# Tuning an antibody interface against Plexin-B3

An arginine on a loop marked this site on the IPT/TIG domain of human Plexin-B3. The strands of the site added a second arginine, a glutamate, a threonine and several nonpolar side chains, so the antibody Fv bound there in the model faced both charged and hydrophobic surface.

Target sequence: PSIDAVEPLTGPPEGGLALTILGSNLGRAFADVQYAVSVASRPCNPEPSLYRTSARIVCVTSPAPNGTTGPVRVAIKSQPPGISSQHFTYQ

Starting Fv: VH: EVQLVQSGAEVKKPGESLKISCKGSGYFFEVYTLGWVRQMPGKGLEWMGLIDPFDSETEYSPSFQGQVTISADKSITTAYLQWSSLKASDTAMYYCARHGNLRKGILGSWGQGTLVTVSS VL: DIVMTQTPLSSPVTLGQPASISCRSSQSLVKSNGKTYLSWLQQRPGQPPRLLIYEASKRYSGVPDRFSGSGAGTDFTLKISRVEAEDVGVYYCMQSLQRPLTFGGGTKVEIK

Computed backbone of the complex, before any changes:
């Protein structure tokens, strides 16, 4: 997986924000990504209806303490993980 | 800053075609769904439909299905609303509006509007 | 389609006094995720609509704190704590629980 863009880069500590991940090799089917996405080491739950094979994942953020920051990570089985250069910050 | 800039006012006759535009800037155009809203003179707001600019997937309000065409060209960050044959009842102000972060329904940014007048 | 009913149709107010606008939906606007899909828009004379409130009670960026939203289920209220001259316009509620998106008929706020 390769991550080209993440939008937005901030969101509330209570989670529930829709986060868009654009890239390449982001899975061949939704089942590949269903549990593959984290944001600042917290789960981000992909939305099946908004998934676009290989190219786009839209996921809903989980709660995290205010100020938590880190990259987006897409870890698909038997592949090196994609890690965003952009960091997401809960604030 | 998010901006939606619409094409200028139009004066048309019944039966003519028309394509109006909405150019987005200040955001990732293909991340956010863009919608169209009609306001007839002196009336309230009517949601017409939307487009996902990533792959041009559209959805129309049943009242507008088959009456208009919504399209987008993400290479120039522009969405369009098009009629093949205008009617006098199409006289209205037309707004484009950005839905929030693919969560359809939050209309957080609006264009300035395009007045379309259709009269003989 | 979800029907949105606003009252009153017109709300003349004295400058500096509060205004209250009601909106009722034909069905609950709360989804299983606990969020309420109700927004309030302001349209000043000659201007496009502007988002004021989303998720029933959250103020959108740049919206003054004299605007507040409340309600749950099917009954919602927009309040302006102290009406200013720039608050003149038409206010719409909008549901985004399901498509087509639907709006209330509008409430005109004007200075008397």
């Amino acid at each position: 997986p390769s991550i080209d863009a993440v939008e937005p880069l901030t969101g509330p500590p209570e989670g529930g924000l829709a986060l868009t991940i654009l890239g390449s090799n982001l899975g061949r089917a939704f089942a590949d990504v269903q549990y593959a996405v984290s944001v600042a080491s917290r789960p981000c739950n992909p939305e099946p209806s908004l998934y676009r094979t290989s190219a786009r994942i839209v996921c809903v953020t989980s709660p995290a303490p205010n100020g938590t920051t880190g990259p987006v990570r897409v870890a698909i089985k038997s592949q090196p993980p994609g890690i965003s250069s952009q960091h997401f910050t809960y604030q | 800053e998010v901006q939606l800039v619409q094409s200028g006012a139009e004066v048309k006759k019944p039966g003519e075609s028309l394509k109006i535009s909405c150019k987005g800037s200040g955001y990732f155009f293909e991340v956010y769904t863009l919608g169209w809203v009609r306001q007839m003179p002196g009336k309230g707001l009517e949601w017409m439909g939307l487009i996902d600019p990533f792959d041009s997937e559209t959805e129309y309000s049943p009242s507008f299905q088959g009456q208009v065409t919504i399209s987008a060209d993400k290479s120039i960050t522009t969405a369009y609303l098009q009629w093949s044959s205008l009617k006098a009842s199409d006289t209205a102000m037309y707004y484009c509006a950005r839905h929030g972060n693919l969560r359809k329904g939050i209309l957080g940014s609006w264009g300035q509007g395009t007045l379309v007048t259709v009269s003989s | 389609d979800i029907v949105m009913t606003q009252t009153p149709l017109s709300s003349p107010v004295t400058l500096g006094q509060p205004a209250s606008i009601s909106c009722r939906s034909s069905q609950s606007l709360v989804k299983s995720n606990g969020k309420t899909y109700l927004s309030w828009l302001q349209q000043r004379p000659g201007q496009p609509p502007r988002l004021l409130i989303y998720e029933a009670s959250k103020r959108y960026s740049g919206v003054p704190d004299r605007f507040s939203g409340s309600g749950a289920g099917t009954d919602f209220t927009l309040k302006i704590s102290r009406v200013e001259a720039e608050d003149v316009g038409v206010y719409y509620c909008m549901q985004s629980l399901q498509r087509p998106l639907t709006f209330g008929g509008g409430t005109k706020v004007e200075i008397k």

All structures and all shifts in binding came from computation, and none was checked by experiment. Residues are numbered sequentially along each chain.

In the starting model, heavy D52, D55 and E57 of CDR-H2 formed salt bridges with the loop arginine, target R52, and heavy D52 also paired with target R56. Heavy F54 lay against target L22, R52, A55 and R56. In CDR-H1, heavy F28, V31 and Y32 gathered around target E7, while heavy N101 of CDR-H3 rested on target A18. This design was the first lead.

## Trial 1

Heavy F28L/H99R/N101D was expected to reduce affinity, and the current lead stayed. Heavy F28 had touched target E7 and heavy N101 target A18, while heavy H99 had no stable partner. The mutant could not be placed reliably, so the effect of the smaller side chain could not be separated from those of the new CDR-H3 charges.

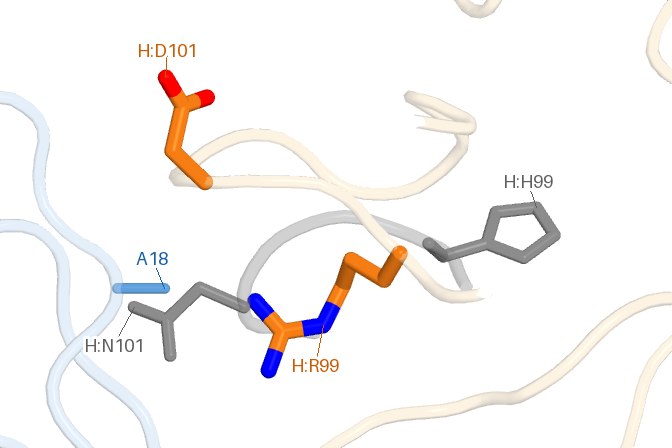
Heavy N101D and H99R near target A18, with the old binder overlaid on the new pose, old side chains in gray, new ones in orange and target residues in blue. Throughout, dashed lines are the polar contacts of just the one model drawn; some don't hold up in repeat predictions, and the text doesn't count them.

## Trial 2

Heavy F54V/D55Y with light K35H was predicted to reduce affinity sharply and was dropped. Valine replaced the ring that had spanned target L22, R52, A55 and R56, and tyrosine removed a charge paired with target R52. Light K35 had only grazed target G16. No dependable pose emerged, but a short valine plausibly could not cover the surface that phenylalanine had.

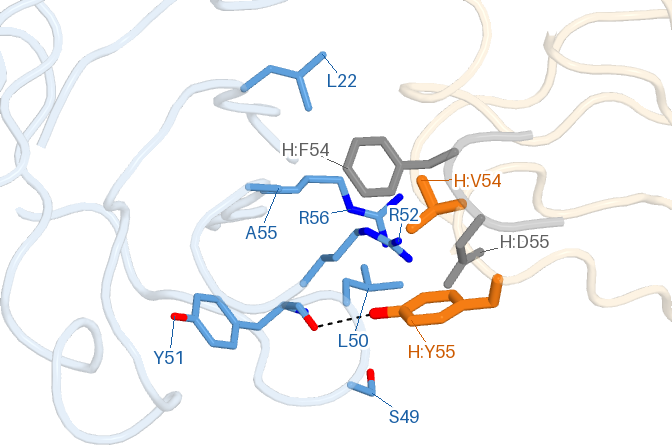
Heavy F54V and D55Y with target L22, R52, A55, R56 and their neighbors.

## Trial 3

Combining heavy N101D/K104P with light K35D lowered the expected affinity, leaving the current lead in place. Of the original residues, only heavy N101 had made a substantial contact, with target A18. The mutations made the loops more negative and constrained the CDR-H3 backbone, but the mutant's placement was too uncertain to show which change mattered.

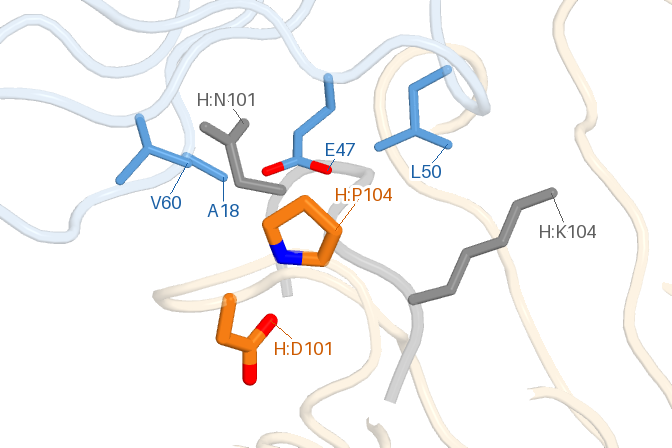
Heavy K104P and N101D near target A18, E47, L50 and V60, with the old binder overlaid on the new pose.

## Trial 4

For heavy F54Q/E57D/N101I, the prediction was a large loss of affinity, and the set was discarded. Glutamine put a polar amide where the ring had met target L22 and the arginines. Aspartate shortened the acid that reached target R52, and isoleucine added a branched group by target A18. Any of these could have disturbed the fit, and there was no trustworthy pose to decide among them.

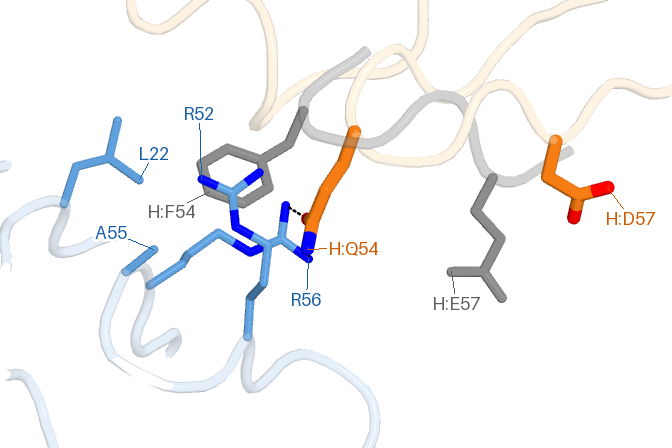
Heavy F54Q and E57D with target L22, R52, A55 and R56.

## Trial 5

Heavy D52W/F54W/E57Q was expected to reduce affinity greatly and was not kept. It removed the heavy D52 carboxylate that had paired with target R52 and R56, neutralized heavy E57, and brought bulky indoles into CDR-H2. The model did not settle on a binding position. Crowding and poorer charge complementarity were both reasonable explanations.

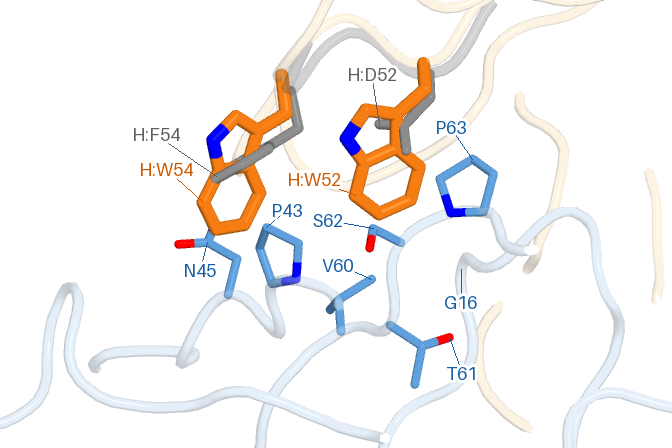
Heavy D52W and F54W with target G16, P43, N45 and V60 to P63, the old binder superposed on the new pose.

## Trial 6

On its own, heavy V31A probably reduced predicted affinity, so the current lead kept its valine. Alanine still touched target E7 and T20 and added a backbone hydrogen bond to the latter. Heavy E30 exchanged its contact with target L22 for a backbone hydrogen bond to target R56, and heavy N101 gained hydrogen bonds to target T20 and the E7 backbone. These mostly favorable-looking changes did not explain the result.

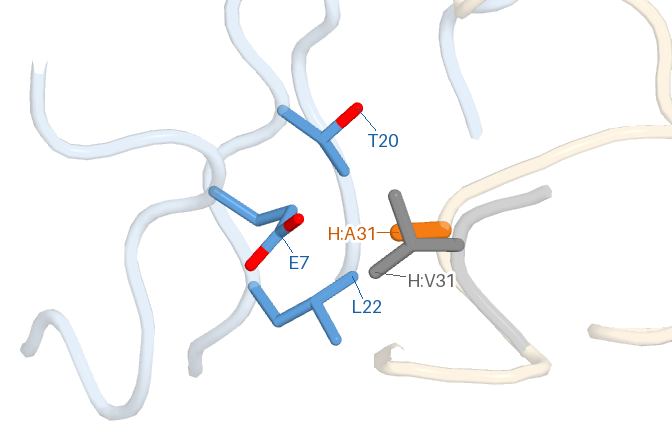
Heavy V31A beside target E7, T20 and L22.

## Trial 7

The single mutation heavy N101Y brought a steep fall in expected affinity and was rejected. Asparagine had sat against target A18, whereas the tyrosine variant had no convincing pose. Here the loss could be assigned to one position, and it suggested that a large aromatic ring did not fit this part of the site.

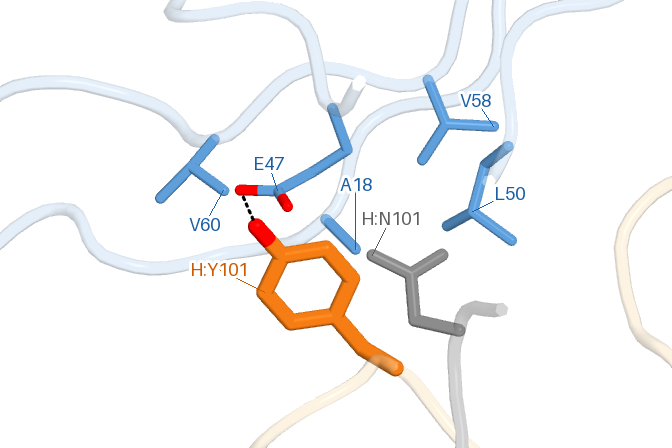
Heavy N101Y near target A18, E47, L50, V58 and V60, with the old binder overlaid on the new pose.

## Trial 8

Heavy L102V left predicted affinity about the same and was not adopted. Leucine had only brushed target T20, L50, R56 and V58, and the shorter valine made no lasting contact, so there was apparently little to lose. A salt bridge appeared between light K58 and target E14 without a net benefit.

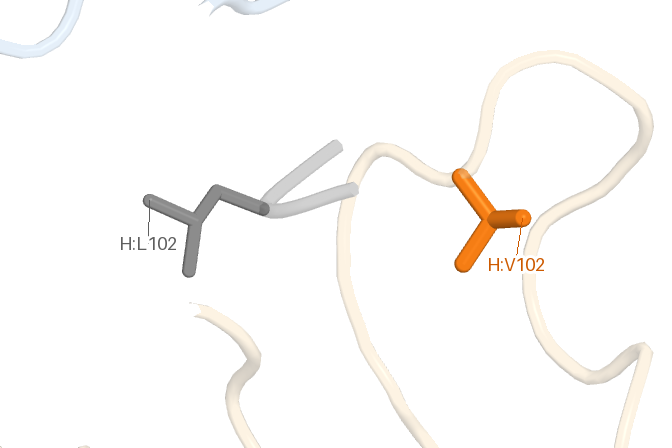
Heavy L102V, with the old binder overlaid on the new pose and no target residue near enough to draw.

## Trial 9

Heavy F28K was expected to enhance affinity, and this variant became the current lead. Lysine lay against target E7, as phenylalanine had. In CDR-H3, heavy N101 gained a hydrogen bond to target T20, and heavy L102 settled onto target A18. A lysine beside a glutamate suggests charge attraction, but no salt bridge was seen. The gain may instead have come from exchanging a rigid ring for a more adaptable chain, letting the loops seat differently.

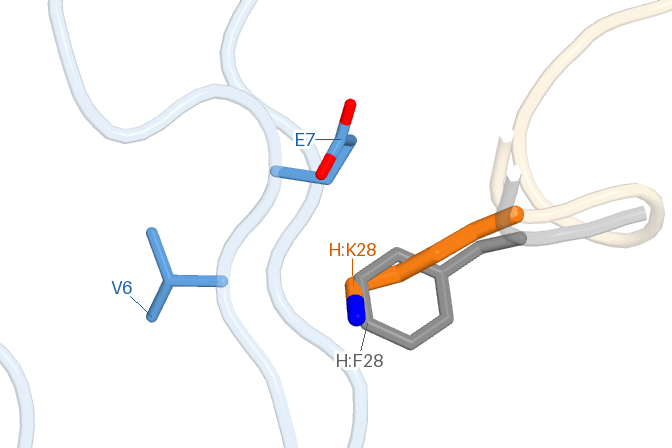
Heavy F28K beside target V6 and E7.

## Trial 10

With heavy V31Y/Y32R/L102V, computed affinity fell far below that of the current lead, which was retained. Heavy V31 had fitted against target E7 and T20, heavy Y32 had hydrogen-bonded to target E7, and heavy L102 had touched target A18. The new complex was poorly defined. Since heavy L102V had been neutral in the starting design, suspicion fell on the CDR-H1 mutations, including the added bulk at heavy position 31.

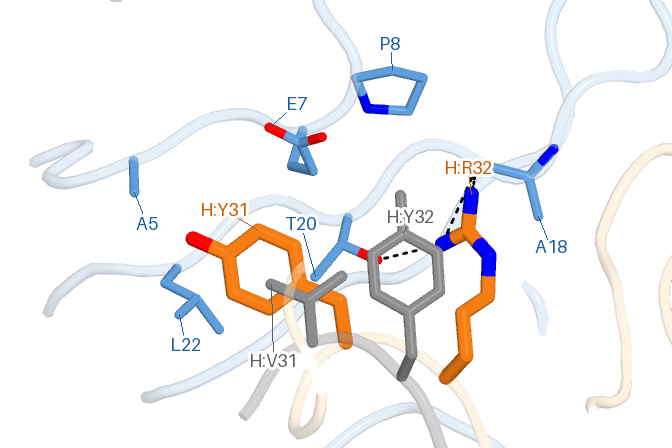
Heavy V31Y and Y32R with target A5, E7, P8, A18, T20 and L22.

## Trial 11

Heavy K28I made no appreciable difference to expected affinity, and lysine stayed. Isoleucine only skimmed target A5, E7 and L22. Heavy L102 moved from target A18 to L50, and heavy R103 met target A18 and E47. Meanwhile, heavy D52 lost its salt bridge to target R52, and heavy N101 its hydrogen bond to target T20. The even result argued that heavy position 28 did not need a positive charge.

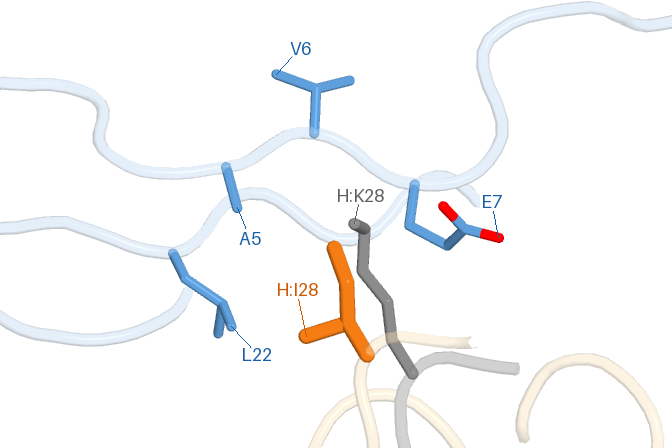
Heavy K28I with target A5, V6, E7 and L22.

## Trial 12

Heavy K28N/D52E/L102Y was predicted to reduce affinity severely and went no further. It altered residues that had contacted target E7, the arginine pair and A18, respectively. Glutamate preserved the charge at heavy position 52, but its extra length may have spoiled the salt-bridge geometry, and tyrosine may have crowded CDR-H3. Without a credible pose, both ideas remained conjecture.

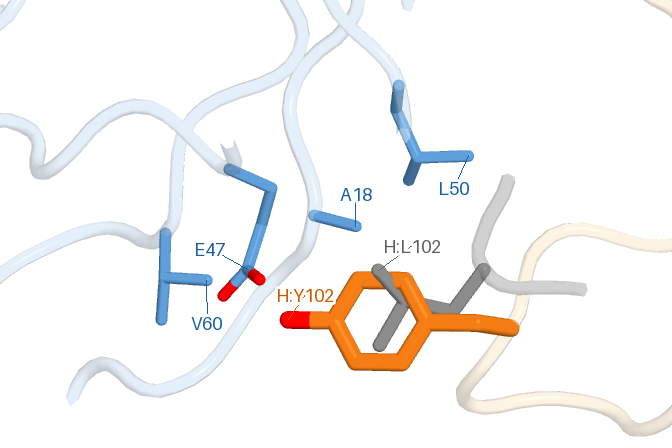
Heavy L102Y with target A18, E47, L50 and V60.

## Trial 13

Heavy H99G/N101D/L107P slightly reduced expected affinity and was set aside. Aspartate still touched target A18 but lost the hydrogen bonds that asparagine had made to target T20 and the A18 backbone. Unlike an amide, a carboxylate cannot donate a hydrogen bond, which may have contributed. Heavy positions 99 and 107 had no steady partners before or after. Heavy L102 shifted from target A18 to L50 and R56, while heavy R103 left the like-charged target R52 and bonded to the target G16 backbone, perhaps softening the loss.

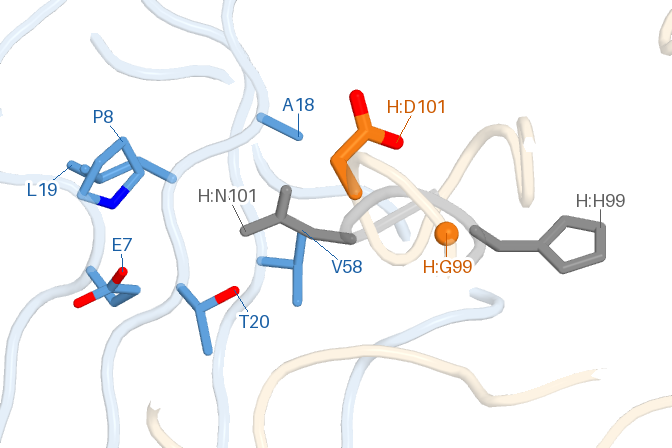
Heavy N101D and H99G with target E7, P8, A18, L19, T20 and V58.

## Trial 14

Pairing heavy K28I/N101D with light Y60A gave a small drop in predicted affinity, so the current lead held. Heavy I28 added a backbone hydrogen bond to target E7, but heavy D101 again lacked the bonds to target A18 and T20. Heavy Y32 lost its bond to target E7, and heavy F54 its contact with target A55. Heavy V31 reached target L22, and heavy L102 shifted as in the previous trial. Light position 60 stayed out of contact, and no single cause could be isolated.

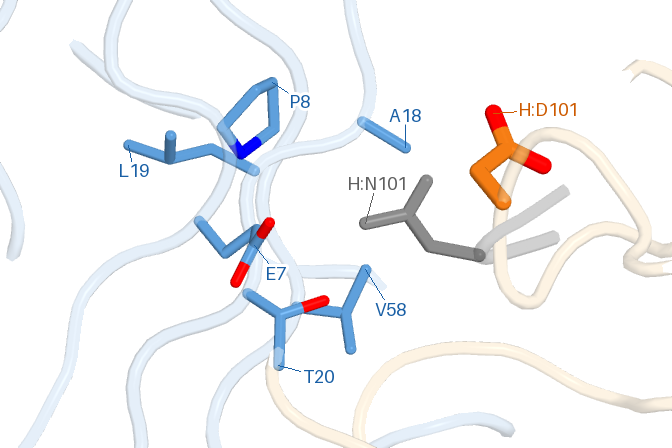
Heavy N101D among target E7, P8, A18, L19, T20 and V58.

## Trial 15

Heavy K28I/V31A/R103L was expected to enhance affinity slightly, and all three mutations entered the current lead. Heavy I28, E30 and A31 gained backbone hydrogen bonds to target E7, R56 and T20, respectively, although heavy N101 lost its bonds to target A18 and T20. Heavy R103 had touched target L50 while lying close to target R52, whereas leucine made no persistent contact.

Relief of repulsion between the arginines was a plausible contribution, given that heavy K28I alone had been neutral and V31A probably unfavorable. Heavy R103L was not tested alone, however, so the gain belonged to the combination.

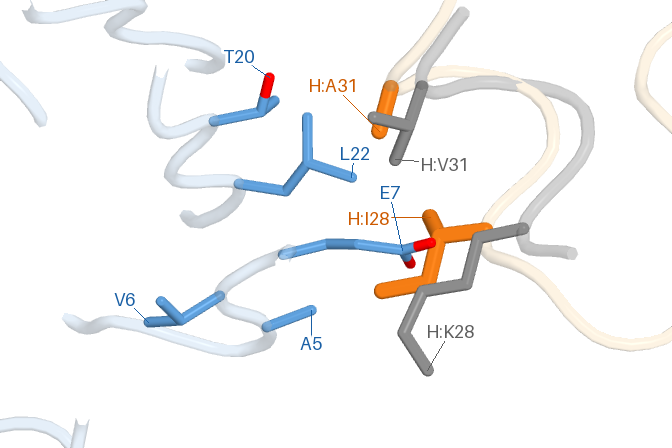
Heavy V31A and K28I with target A5, V6, E7, T20 and L22.

## Trial 16

After heavy I28L/E30G and light L101P, expected affinity was essentially unchanged, and the current lead remained. The backbone hydrogen bonds from heavy positions 28 and 30 to target E7 and R56 survived, which may explain the tolerance, since main-chain bonds need no particular side chain. Heavy N101 regained its bond to target T20 as heavy Y32 lost its bond to target E7. Light position 101 did not engage the target.

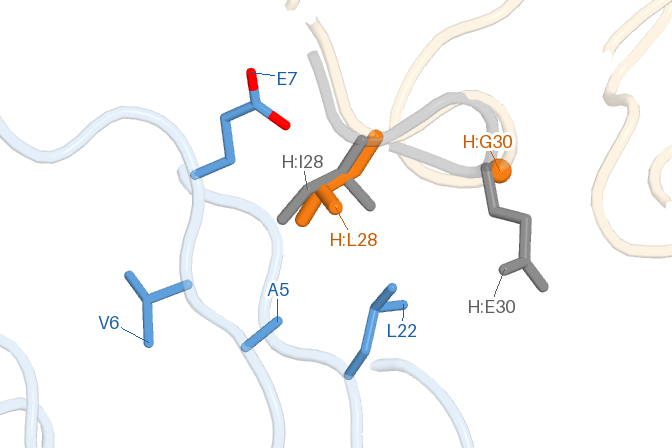
Heavy I28L and E30G with target A5, V6, E7 and L22.

## Trial 17

Heavy E30R/E57K/N101D roughly matched the current lead in predicted affinity and was not carried forward. Heavy R30 kept the backbone bond to target R56 and added contact with target L22. Heavy K57 replaced a salt bridge with a like charge near target R52, and heavy D101 made only glancing contacts. Compensation may have come from heavy L103, now against target A18 and L50, and heavy K104, now bonded to the target G16 backbone. In this setting, the heavy E57 salt bridge appeared dispensable.

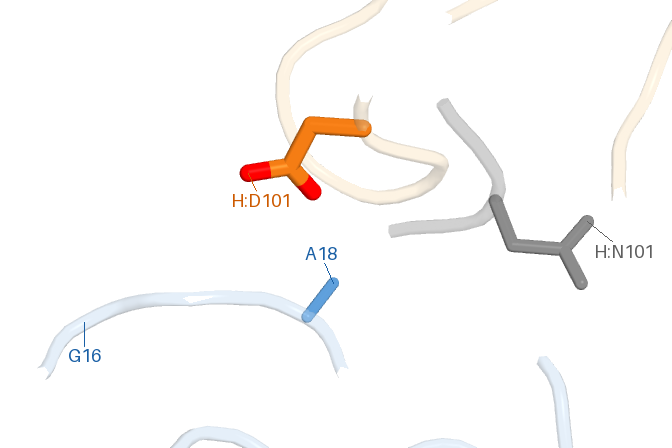
Heavy N101D near target G16 and A18, with the old binder overlaid on the new pose.

## Trial 18

Heavy D55Y alone was expected to leave affinity about level, and aspartate was retained. Tyrosine gave up the salt bridge but still lay against target R52, as aromatic rings often do with arginine. Heavy N101 bonded to target T20 and light K35 to the target G16 backbone, while heavy Y32 lost its bond to target E7. Although the background differed, this tolerance made heavy F54V the likelier source of the loss in trial 2.

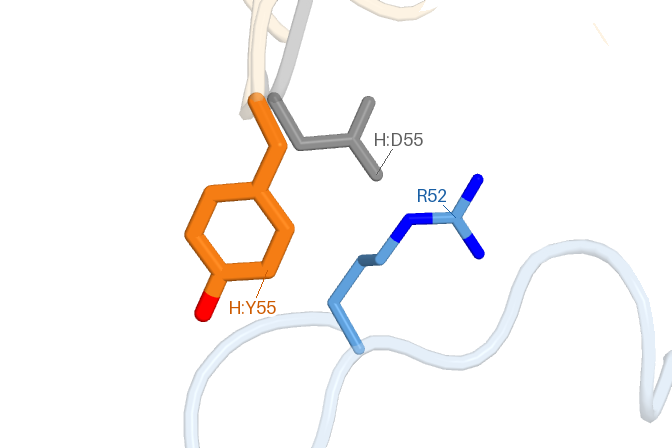
Heavy D55Y beside target R52.

## Trial 19

Heavy N101P with light K31Y/N33D was expected to enhance affinity, and the variant became the current lead. Heavy N101 had been making only faint contact with target L50 and V58. Proline nestled against target P8 and L17, and its backbone hydrogen-bonded to that of target A18. Its compact ring may have suited this nonpolar patch while holding the loop in a useful shape. Neither light-chain position made steady contact before or after, so the contacts pointed to proline, though no variant isolated its effect.

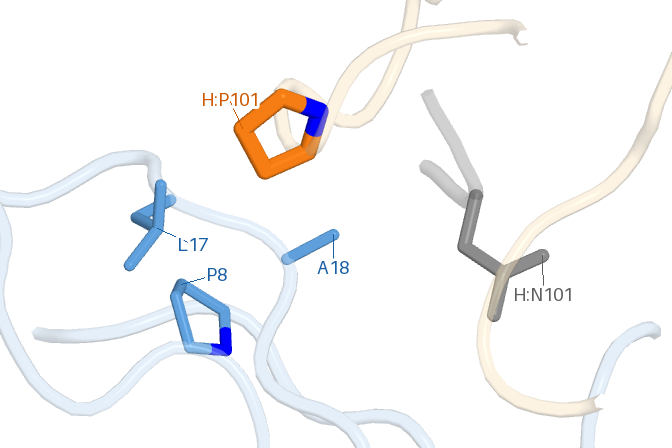
Heavy N101P with target P8, L17 and A18, the old binder superposed on the new pose.

## The resulting design

The design from trial 19 was the best overall, carrying heavy F28I/V31A/N101P/R103L and light K31Y/N33D. Its predicted affinity was far above that of the starting Fv, and its interface was modelled with moderate confidence.

Final Fv: VH: EVQLVQSGAEVKKPGESLKISCKGSGYIFEAYTLGWVRQMPGKGLEWMGLIDPFDSETEYSPSFQGQVTISADKSITTAYLQWSSLKASDTAMYYCARHGPLLKGILGSWGQGTLVTVSS VL: DIVMTQTPLSSPVTLGQPASISCRSSQSLVYSDGKTYLSWLQQRPGQPPRLLIYEASKRYSGVPDRFSGSGAGTDFTLKISRVEAEDVGVYYCMQSLQRPLTFGGGTKVEIK

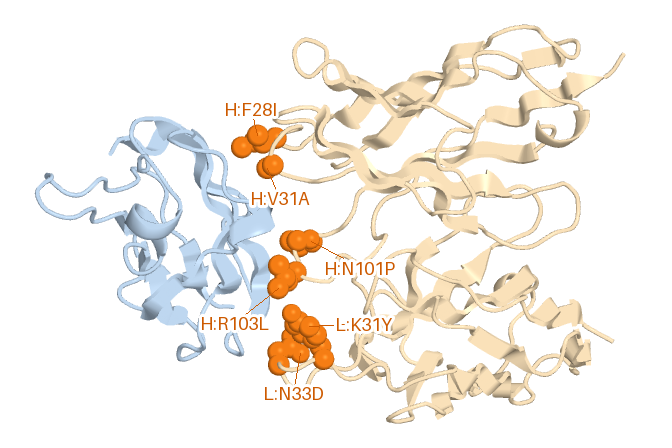
The whole final complex, with the target in pale blue, the binder in pale orange and side chains that differ from the start as orange spheres.

## What the predictions favored

The heavy chain carried the interface. In CDR-H2, the predictions favored keeping heavy F54 against target L22, R52, A55 and R56, with heavy D52 pairing with both arginines. Every set that changed either fared much worse, although neither was mutated alone. The acids at heavy positions 55 and 57 were more replaceable.

In CDR-H1, the favored arrangement used backbone hydrogen bonds to target E7, T20 and R56, with heavy Y32 against target E7. Lysine, isoleucine and leucine served comparably at heavy position 28, and heavy position 30 was permissive. Heavy position 31 stayed small, with alanine accepted only in combination.

In CDR-H3, the best design placed a compact proline at heavy position 101 against target P8, L17 and A18, and an uncharged leucine at heavy position 103 against target E47 and V60. The clearest choice to avoid was tyrosine at heavy position 101. More tentatively, the predictions argued against replacing heavy D52 or F54, adding bulk at heavy position 31, or leaving a positive charge at heavy position 103 beside target R52.